Nanobody replacements against a RelE/StbE mRNA interferase

The target is a RelE/StbE mRNA interferase from Bacillota, a member of a family of bacterial toxins that cleave mRNA. The site is a mostly helical surface with neighboring strands, mixing hydrophobic and charged side chains.

Target sequence: MDKVYNVYWSQTALDELAGILAYPPEVKERIYLESFKRLSYTPTLTAKRIRFGKLEGYWARLGLYQVILVFEVDEDKSVIWIDGIKHKRENVYWKK

Starting nanobody: EVQLVESGGGLVQAGGSLRLSCVASGIGSSLKIMAWYRQPPGNERDWVATILVGYTNYADSVKGRFTVSRDNAKNTLYLQMNSLEPEDTATYYCWDILRSIWGQGTLVTVSS

Predicted structure:
Amino acid sequence: MDKVYNVYWSQTALDELAGILAYPPEVKERIYLESFKRLSYTPTLTAKRIRFGKLEGYWARLGLYQVILVFEVDEDKSVIWIDGIKHKRENVYWKK
Amino acid sequence: EVQLVESGGGLVQAGGSLRLSCVASGIGSSLKIMAWYRQPPGNERDWVATILVGYTNYADSVKGRFTVSRDNAKNTLYLQMNSLEPEDTATYYCWDILRSIWGQGTLVTVSS
Repeated sequence: MDKVYNVYWSQTALDELAGILAYPPEVKERIYLESFKRLSYTPTLTAKRIRFGKLEGYWARLGLYQVILVFEVDEDKSVIWIDGIKHKRENVYWKK
Repeated sequence: EVQLVESGGGLVQAGGSLRLSCVASGIGSSLKIMAWYRQPPGNERDWVATILVGYTNYADSVKGRFTVSRDNAKNTLYLQMNSLEPEDTATYYCWDILRSIWGQGTLVTVSS
């Protein structure tokens, strides 16, 4: 039986969710609520480990509505912190 | 149109208590994810506390002294501030995270 994780949102991630101005509140609410279900079980199964930059060591996983959830996993405490959220198209590597 | 209105600020001596209120108007749904921020004079807004579905978070500087709560039936968010310090002097704002809407603020002054 797979391990169950307790999922939390950091204030930074909440501020970034609020900042997705193209999305109405109802969509942001669905993203928020679905994230708990998505990450409570096997959170890294479809996730990629971020290998470089400020977020090295964090995990990135596709969320609802084309967002990328950036999170960290504390395996000892069975805890996940969502530390960032970006729309899939807002890749900082392509911005000048 | 949604509006947030803070109240309950005032002048208090160090060690005292205040309770702030934030009333939401013009929304058709209950408050779900709300935060308190504060802006000390001449400084940037700092996060204070957030109430989410099922849990709350606090900035380290206010843990144990401040308590956030809400009454969804009244669309009201509260901040109970105990053991106030001069460093708590600021304009306090409530913020609806999902709607990205700020209140106008309420001033809290803590004298030594």

Numbering is sequential along each chain, with no antibody scheme. However plausible they look, all structures and binding effects here are computed, not measured.

At the start, the binder's CDR1 and CDR2 meet target Y32, its CDR3 reaches from target L14 to E29, and its framework Y37 and W47 hydrogen-bond to target Q11.

Mutant 1. K32N/L52F/L98Y replaces binder residues that salt-bridge to target E29 (K32), pack against L14 and Y32 (L52), and lie on K28 and E29 (L98). Against the starting design, it loses heavily on predicted affinity. No reliable bound structure emerges, so the lost charge and the two added rings cannot be judged separately.

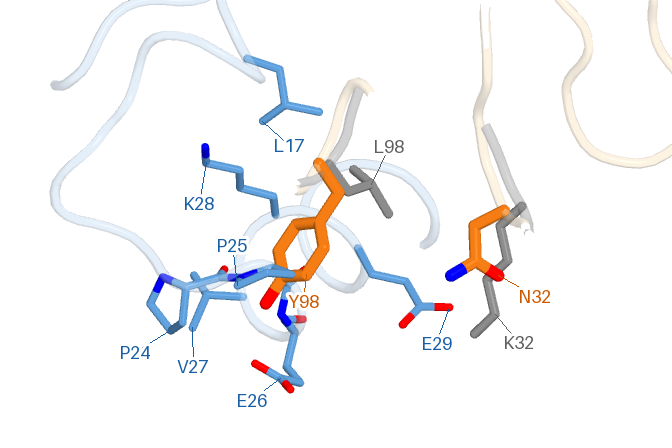
L98Y and K32N, overlaid on the earlier pose near target P25, K28 and E29, with old side chains gray, new ones orange and target residues blue. Here and below, any dashes link polar atoms that lie close in one sampled model; the text counts only contacts that most of the models share.

Mutant 2. Consider L98Y alone, at the CDR3 leucine touching target K28 and E29. Relative to the starting design, predicted affinity is sharply lowered, again without a dependable pose. This replacement could account for mutant 1 by itself, though no contacts are available to show why.

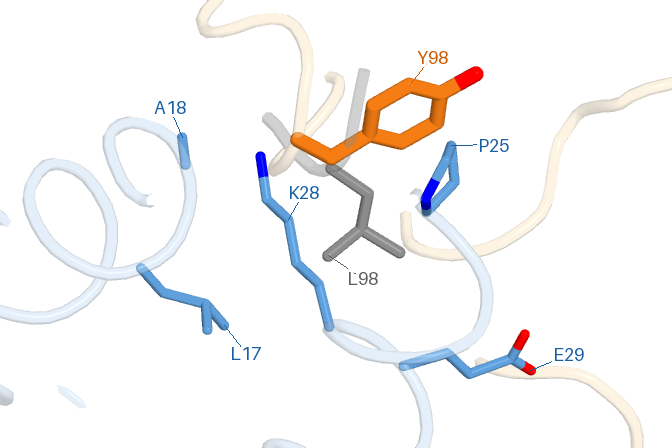
L98Y beside target L17, A18, P25, K28 and E29.

Mutant 3. In S29A/N57Q/I97V/R99M, binder S29 has no lasting contact, N57 grazes target W9 and W81, I97 rests on L14, and R99 on P25. The combination boosts predicted affinity and becomes the best design so far. Q57 hydrogen-bonds to the target's W9 backbone and packs on W81, V97 and M99 keep their predecessors' partners, and binder S100 gains a hydrogen bond to target K28. Glutamine's longer reach is a tempting explanation, but four residues change together.

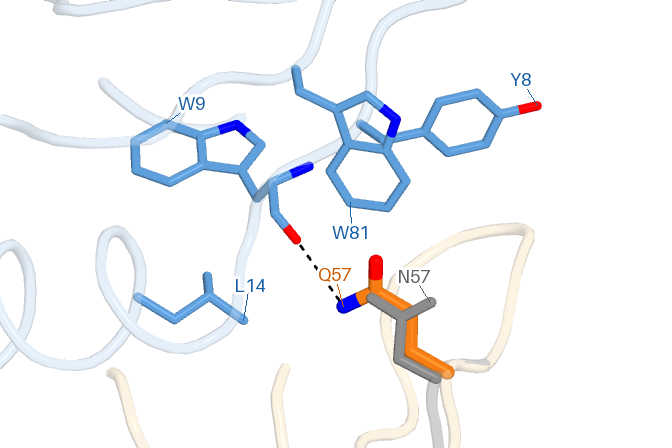
N57Q among target Y8, W9, L14 and W81.

Mutant 4. Q57N reverts the glutamine that contacts the target's W9 backbone and W81. It is predicted to be indistinguishable from the best design so far, so Q57 stays. Asparagine loses the hydrogen bond and only brushes W81, which suggests those contacts do not explain the previous gain.

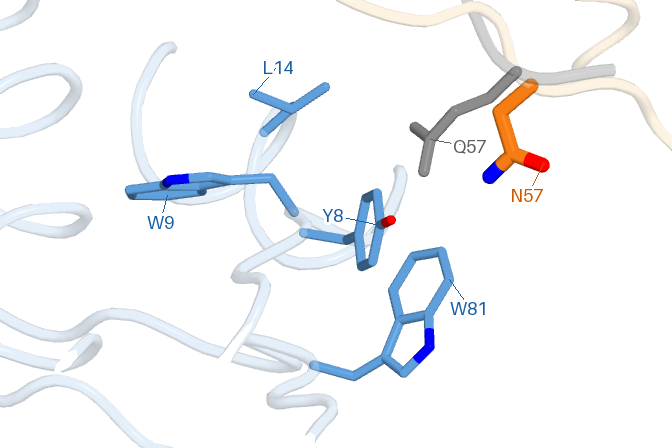
Q57N with target Y8, W9, L14 and W81.

Mutant 5. V53K changes a CDR2 valine that sits against target Y32. Compared with the best design so far, it is predicted to reduce affinity greatly, and no convincing complex forms. A charged side chain may be hard to accommodate while this position is pressed against the ring.

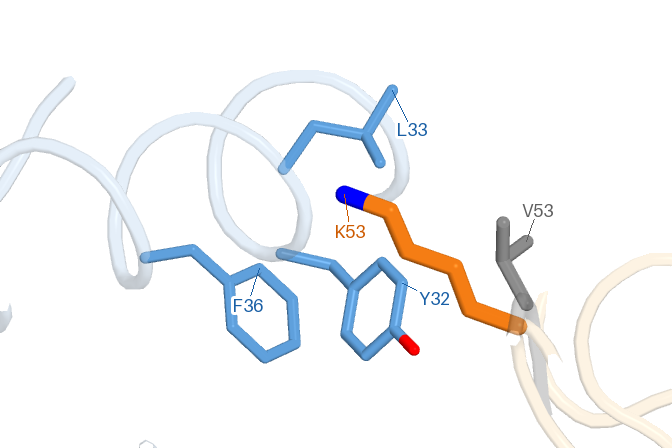
V53K near target Y32, L33 and F36.

Mutant 6. I33L alters the CDR1 residue touching target L14 and Y32. The predicted result is a gain in binding, making this the best design so far. Binder L33 keeps only Y32, and the pose shifts. Framework W47 now packs on target Y8 and W81, and Y37 on Q11. The binder gives up K32's salt bridge to target E29 and the hydrogen bonds from Y37 to D15 and W47 to Q11. Moving the side-chain branch outward probably lets the nanobody settle differently, trading exposed polar bonds for aromatic packing.

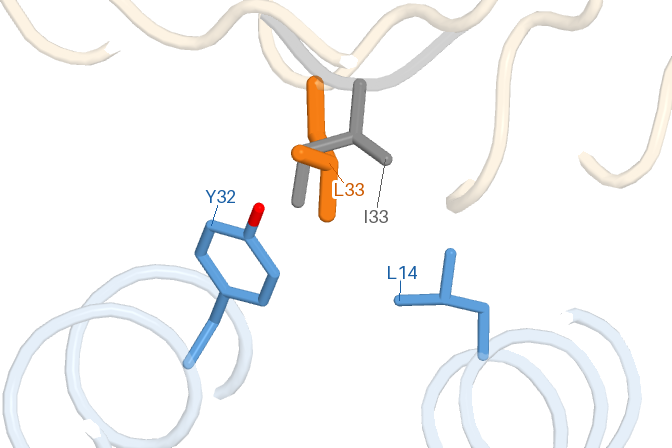
I33L next to target L14 and Y32.

Mutant 7. W95H replaces the CDR3 tryptophan covering target Q11, L14 and D15. Against the best design so far, it loses badly on predicted affinity and yields no trustworthy pose. The smaller, more polar histidine presumably cannot cover this stretch of helix.

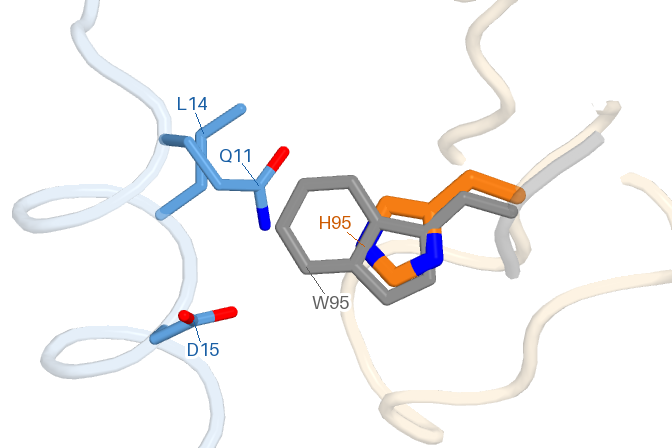
W95H at target Q11, L14 and D15.

Mutant 8. Consider L52D/Y55L/L98A. Binder L52 touches target E29, Y32 and L33; Y55 touches L33 and F36; and L98 spans L17, A18, P25 and K28. Predicted affinity falls far below the best design so far. D52 loses Y32 and puts a negative charge beside target E29. L55 keeps both partners, while A98 retains just P25 and a backbone hydrogen bond to K28. Repulsion and lost packing are both plausible causes, but neither is isolated.

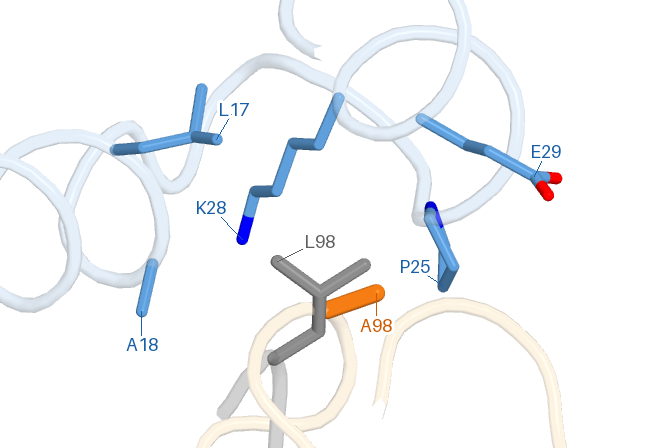
L98A facing target L17, A18, P25, K28 and E29.

Mutant 9. Y55R swaps the CDR2 tyrosine lying on target L33 and F36. It leaves predicted affinity about the same and is not kept. Arginine reaches both residues, so its aliphatic stem can apparently stand in for the ring.

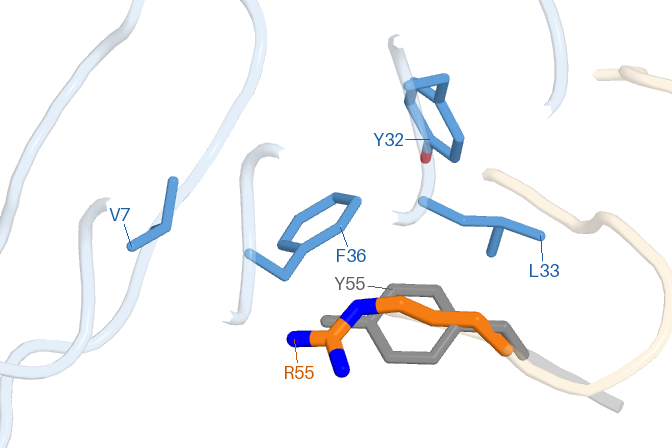
Y55R near target V7, Y32, L33 and F36.

Mutant 10. L98W/M99R/S100K rewrites part of CDR3, where L98 covers target L17, A18, P25 and K28, M99 has no stable partner, and S100 skims A18. The prediction is roughly level with the best design so far, which stands. W98 adds packing and a hydrogen bond with target E29, K100 packs on A18, and R99 stays free. Binder K32 loses its contact with E29, which may offset the additions.

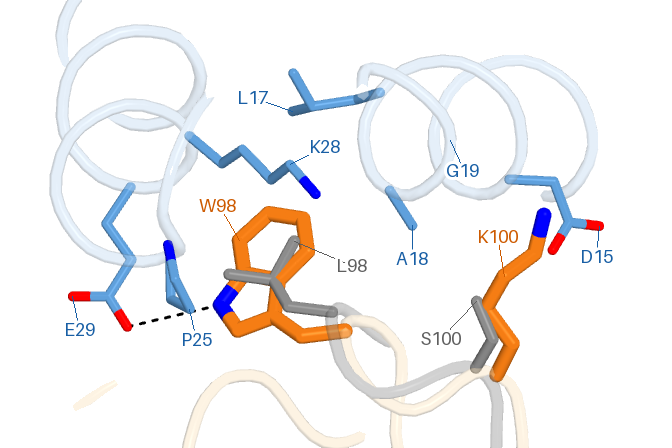
L98W and S100K along target D15, A18, P25, K28 and E29.

Mutant 11. In K32R/T50F/Y55S/V97I, binder K32 touches target E29, T50 grazes Y32, Y55 lies on L33 and F36, and V97 on L14. Compared with the best design so far, this is predicted to reduce affinity severely. R32 salt-bridges to target E29 and F50 packs on Q11 and L14, but S55 loses contact and I97 makes only glancing ones. The pose shifts, and binder W47 leaves target Y8 and W81. Bulk at position 50 or lost packing at 55 could be undoing the fit reached in mutant 6.

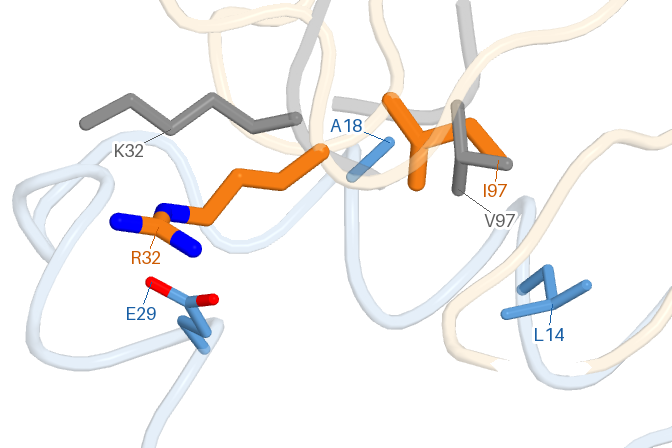
V97I and K32R with target L14, A18 and E29.

Mutant 12. A29S/S30N/L52F/S100N changes two CDR1 residues with no steady contacts, the leucine on target E29, Y32 and L33, and the serine near A18. The result is a large predicted loss relative to the best design so far. F52 keeps the same partners, N100 packs on A18, and binder K32 regains its salt bridge. However, binder Y55 loses target L33, W95 loses Q11, and L98 loses L17. The bulkier ring may nudge the interface out of place, though it is not tested alone.

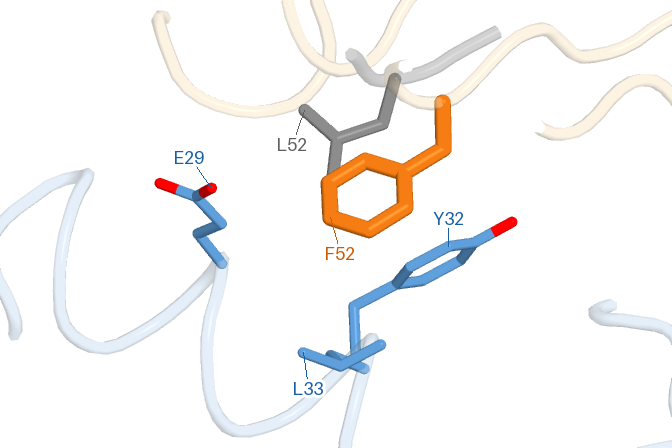
L52F against target E29, Y32 and L33.

Mutant 13. Y55L/L98W/S100K replaces the tyrosine on target L33 and F36, the leucine on L17, A18, P25 and K28, and the serine skimming A18. It wins on predicted affinity and becomes the best design so far. L55 keeps F36, and W98 extends onto E29 as binder K32 leaves it. K100 packs on A18 and engages target D15 through a salt bridge and a hydrogen bond to its backbone. Broader coverage and charge pairing may help, but W98 and K100 only tied in mutant 10, so the credit belongs to the combination.

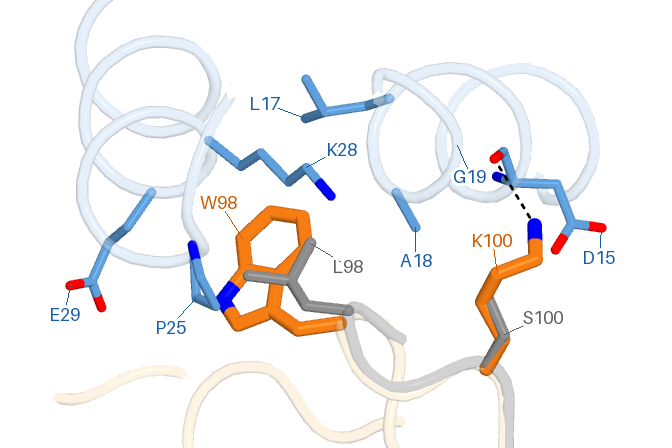
L98W and S100K beside target D15, L17, A18, P25 and E29.

Mutant 14. Consider V53K/T56K/M99R, at three binder positions now without steady target contacts. Predicted affinity is neither raised nor lowered, and the best design so far stands. K53 salt-bridges to target E29, while K56 and R99 remain free. Binder W98 loses E29 and K100 loses its salt bridge to D15, so the changes may cancel. Lysine is tolerated here, unlike in mutant 5, perhaps because position 53 no longer presses on target Y32.

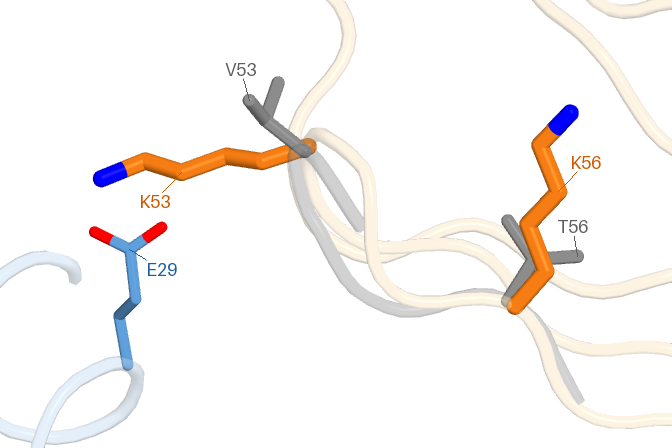
V53K and T56K with target E29.

Mutant 15. M99R alone replaces a methionine with no regular target partner. It leaves predicted affinity essentially unchanged and is not adopted. Arginine finds no partner either, as fits a position outside the interface.

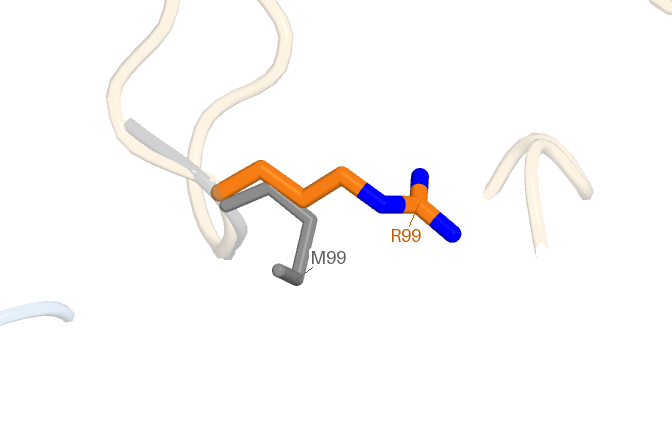
M99R, with no target residue close enough to be drawn.

Mutant 16. In T50R/L52K/L55M/V97I, binder T50 grazes target Y32, L52 lies on E29, Y32 and L33, L55 on F36, and V97 on L14. The mutant is predicted to be far looser than the best design so far, with no credible pose. Two new charges near a largely hydrophobic patch are suspects, but cannot be separated from the other replacements.

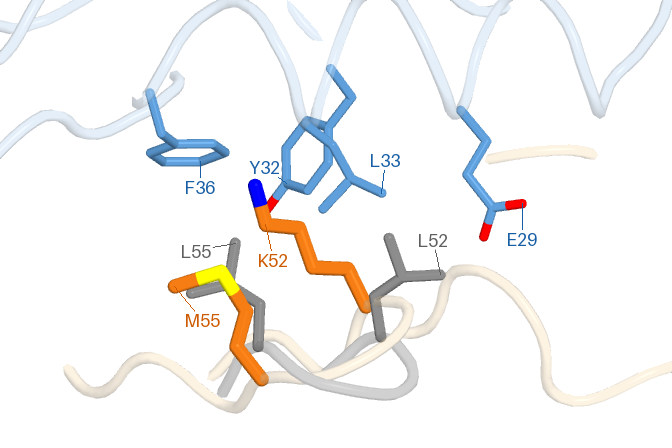
L52K and L55M, overlaid on the earlier pose near target E29, Y32, L33 and F36.

Mutant 17. T50R isolates the replacement of the threonine that brushes target Y32. Compared with the best design so far, it is predicted to reduce affinity drastically, again leaving no reliable complex. It would suffice to explain mutant 16. Together with T50F in mutant 11, it suggests little room here for a large side chain.

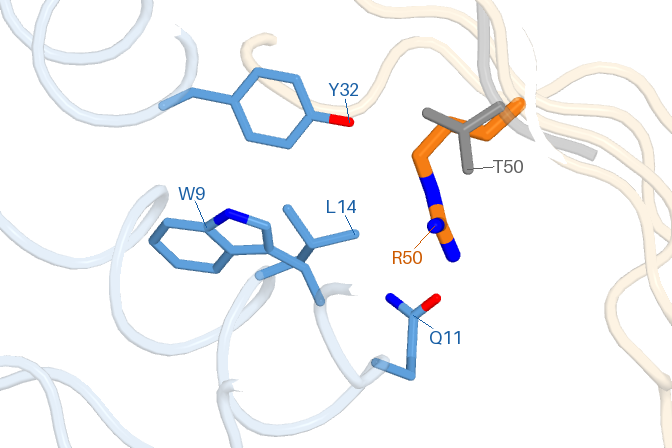
T50R among target W9, Q11, L14 and Y32.

Mutant 18. In L52F/V53G/W98L/K100N, binder L52 touches target E29, Y32 and L33, V53 is free, W98 covers L17, A18, P25, K28 and E29, and K100 holds D15 and A18. The result is a predicted loss relative to the best design so far. F52 keeps its partners and G53 stays free, but L98 loses L17 and A18, and N100 loses D15. Binder W95 and W102 also leave target Q11. A restored salt bridge from binder K32 to target E29 apparently cannot compensate, though no single replacement can be blamed.

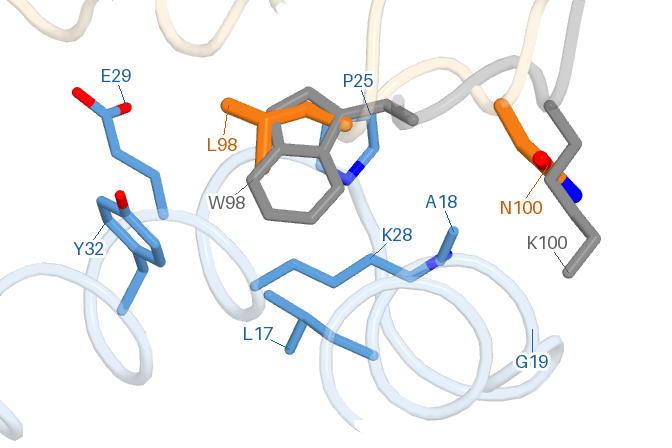
W98L and K100N near target L17, A18, P25, K28 and E29.

The overall best is mutant 13, predicted to bind far better than the start, with a confidently modelled interface. It carries S29A/I33L/Y55L/N57Q/I97V/L98W/R99M/S100K.

Final sequence: EVQLVESGGGLVQAGGSLRLSCVASGIGASLKLMAWYRQPPGNERDWVATILVGLTQYADSVKGRFTVSRDNAKNTLYLQMNSLEPEDTATYYCWDVWMKIWGQGTLVTVSS

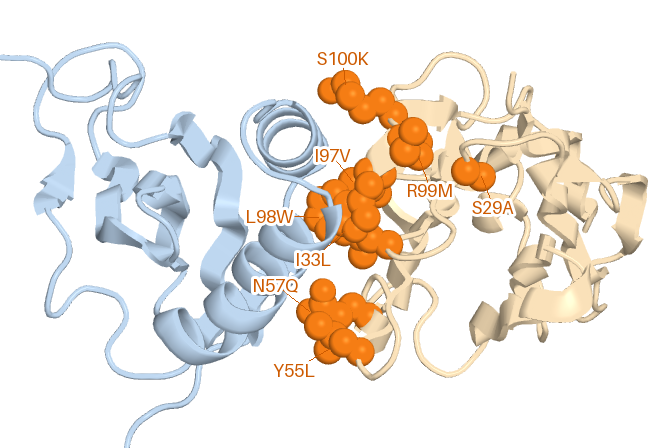
The final complex, with the target pale blue, the binder pale orange and side chains that differ from the start as orange spheres.

For this target, the predictions favor broad hydrophobic and aromatic packing. The best single-replacement evidence supports binder L33 against target Y32, W95 over target Q11, L14 and D15, and threonine over arginine at binder position 50. In the favored pose, framework W47 lies on target Y8 and W81, Y37 and W102 on Q11, and CDR3 V97 on L14. Binder L52 covers target E29, Y32 and L33. Binder L55 on target F36, W98 across L17, A18, P25, K28 and E29, and K100 beside D15 are favored as a set.

Binder position 55 seems to need a sizable side chain, though not a ring, while 57 and 99 tolerate the swaps tried. The predictions argue against H95, R50, Y98 in the starting pose, and K53 where it meets target Y32. With less certainty, they disfavor bulk at 50, charge or phenylalanine at 52, and very small residues at 55 and 98. A salt bridge to target E29 never accompanies a predicted gain when newly formed, so it looks a poor trade for packing.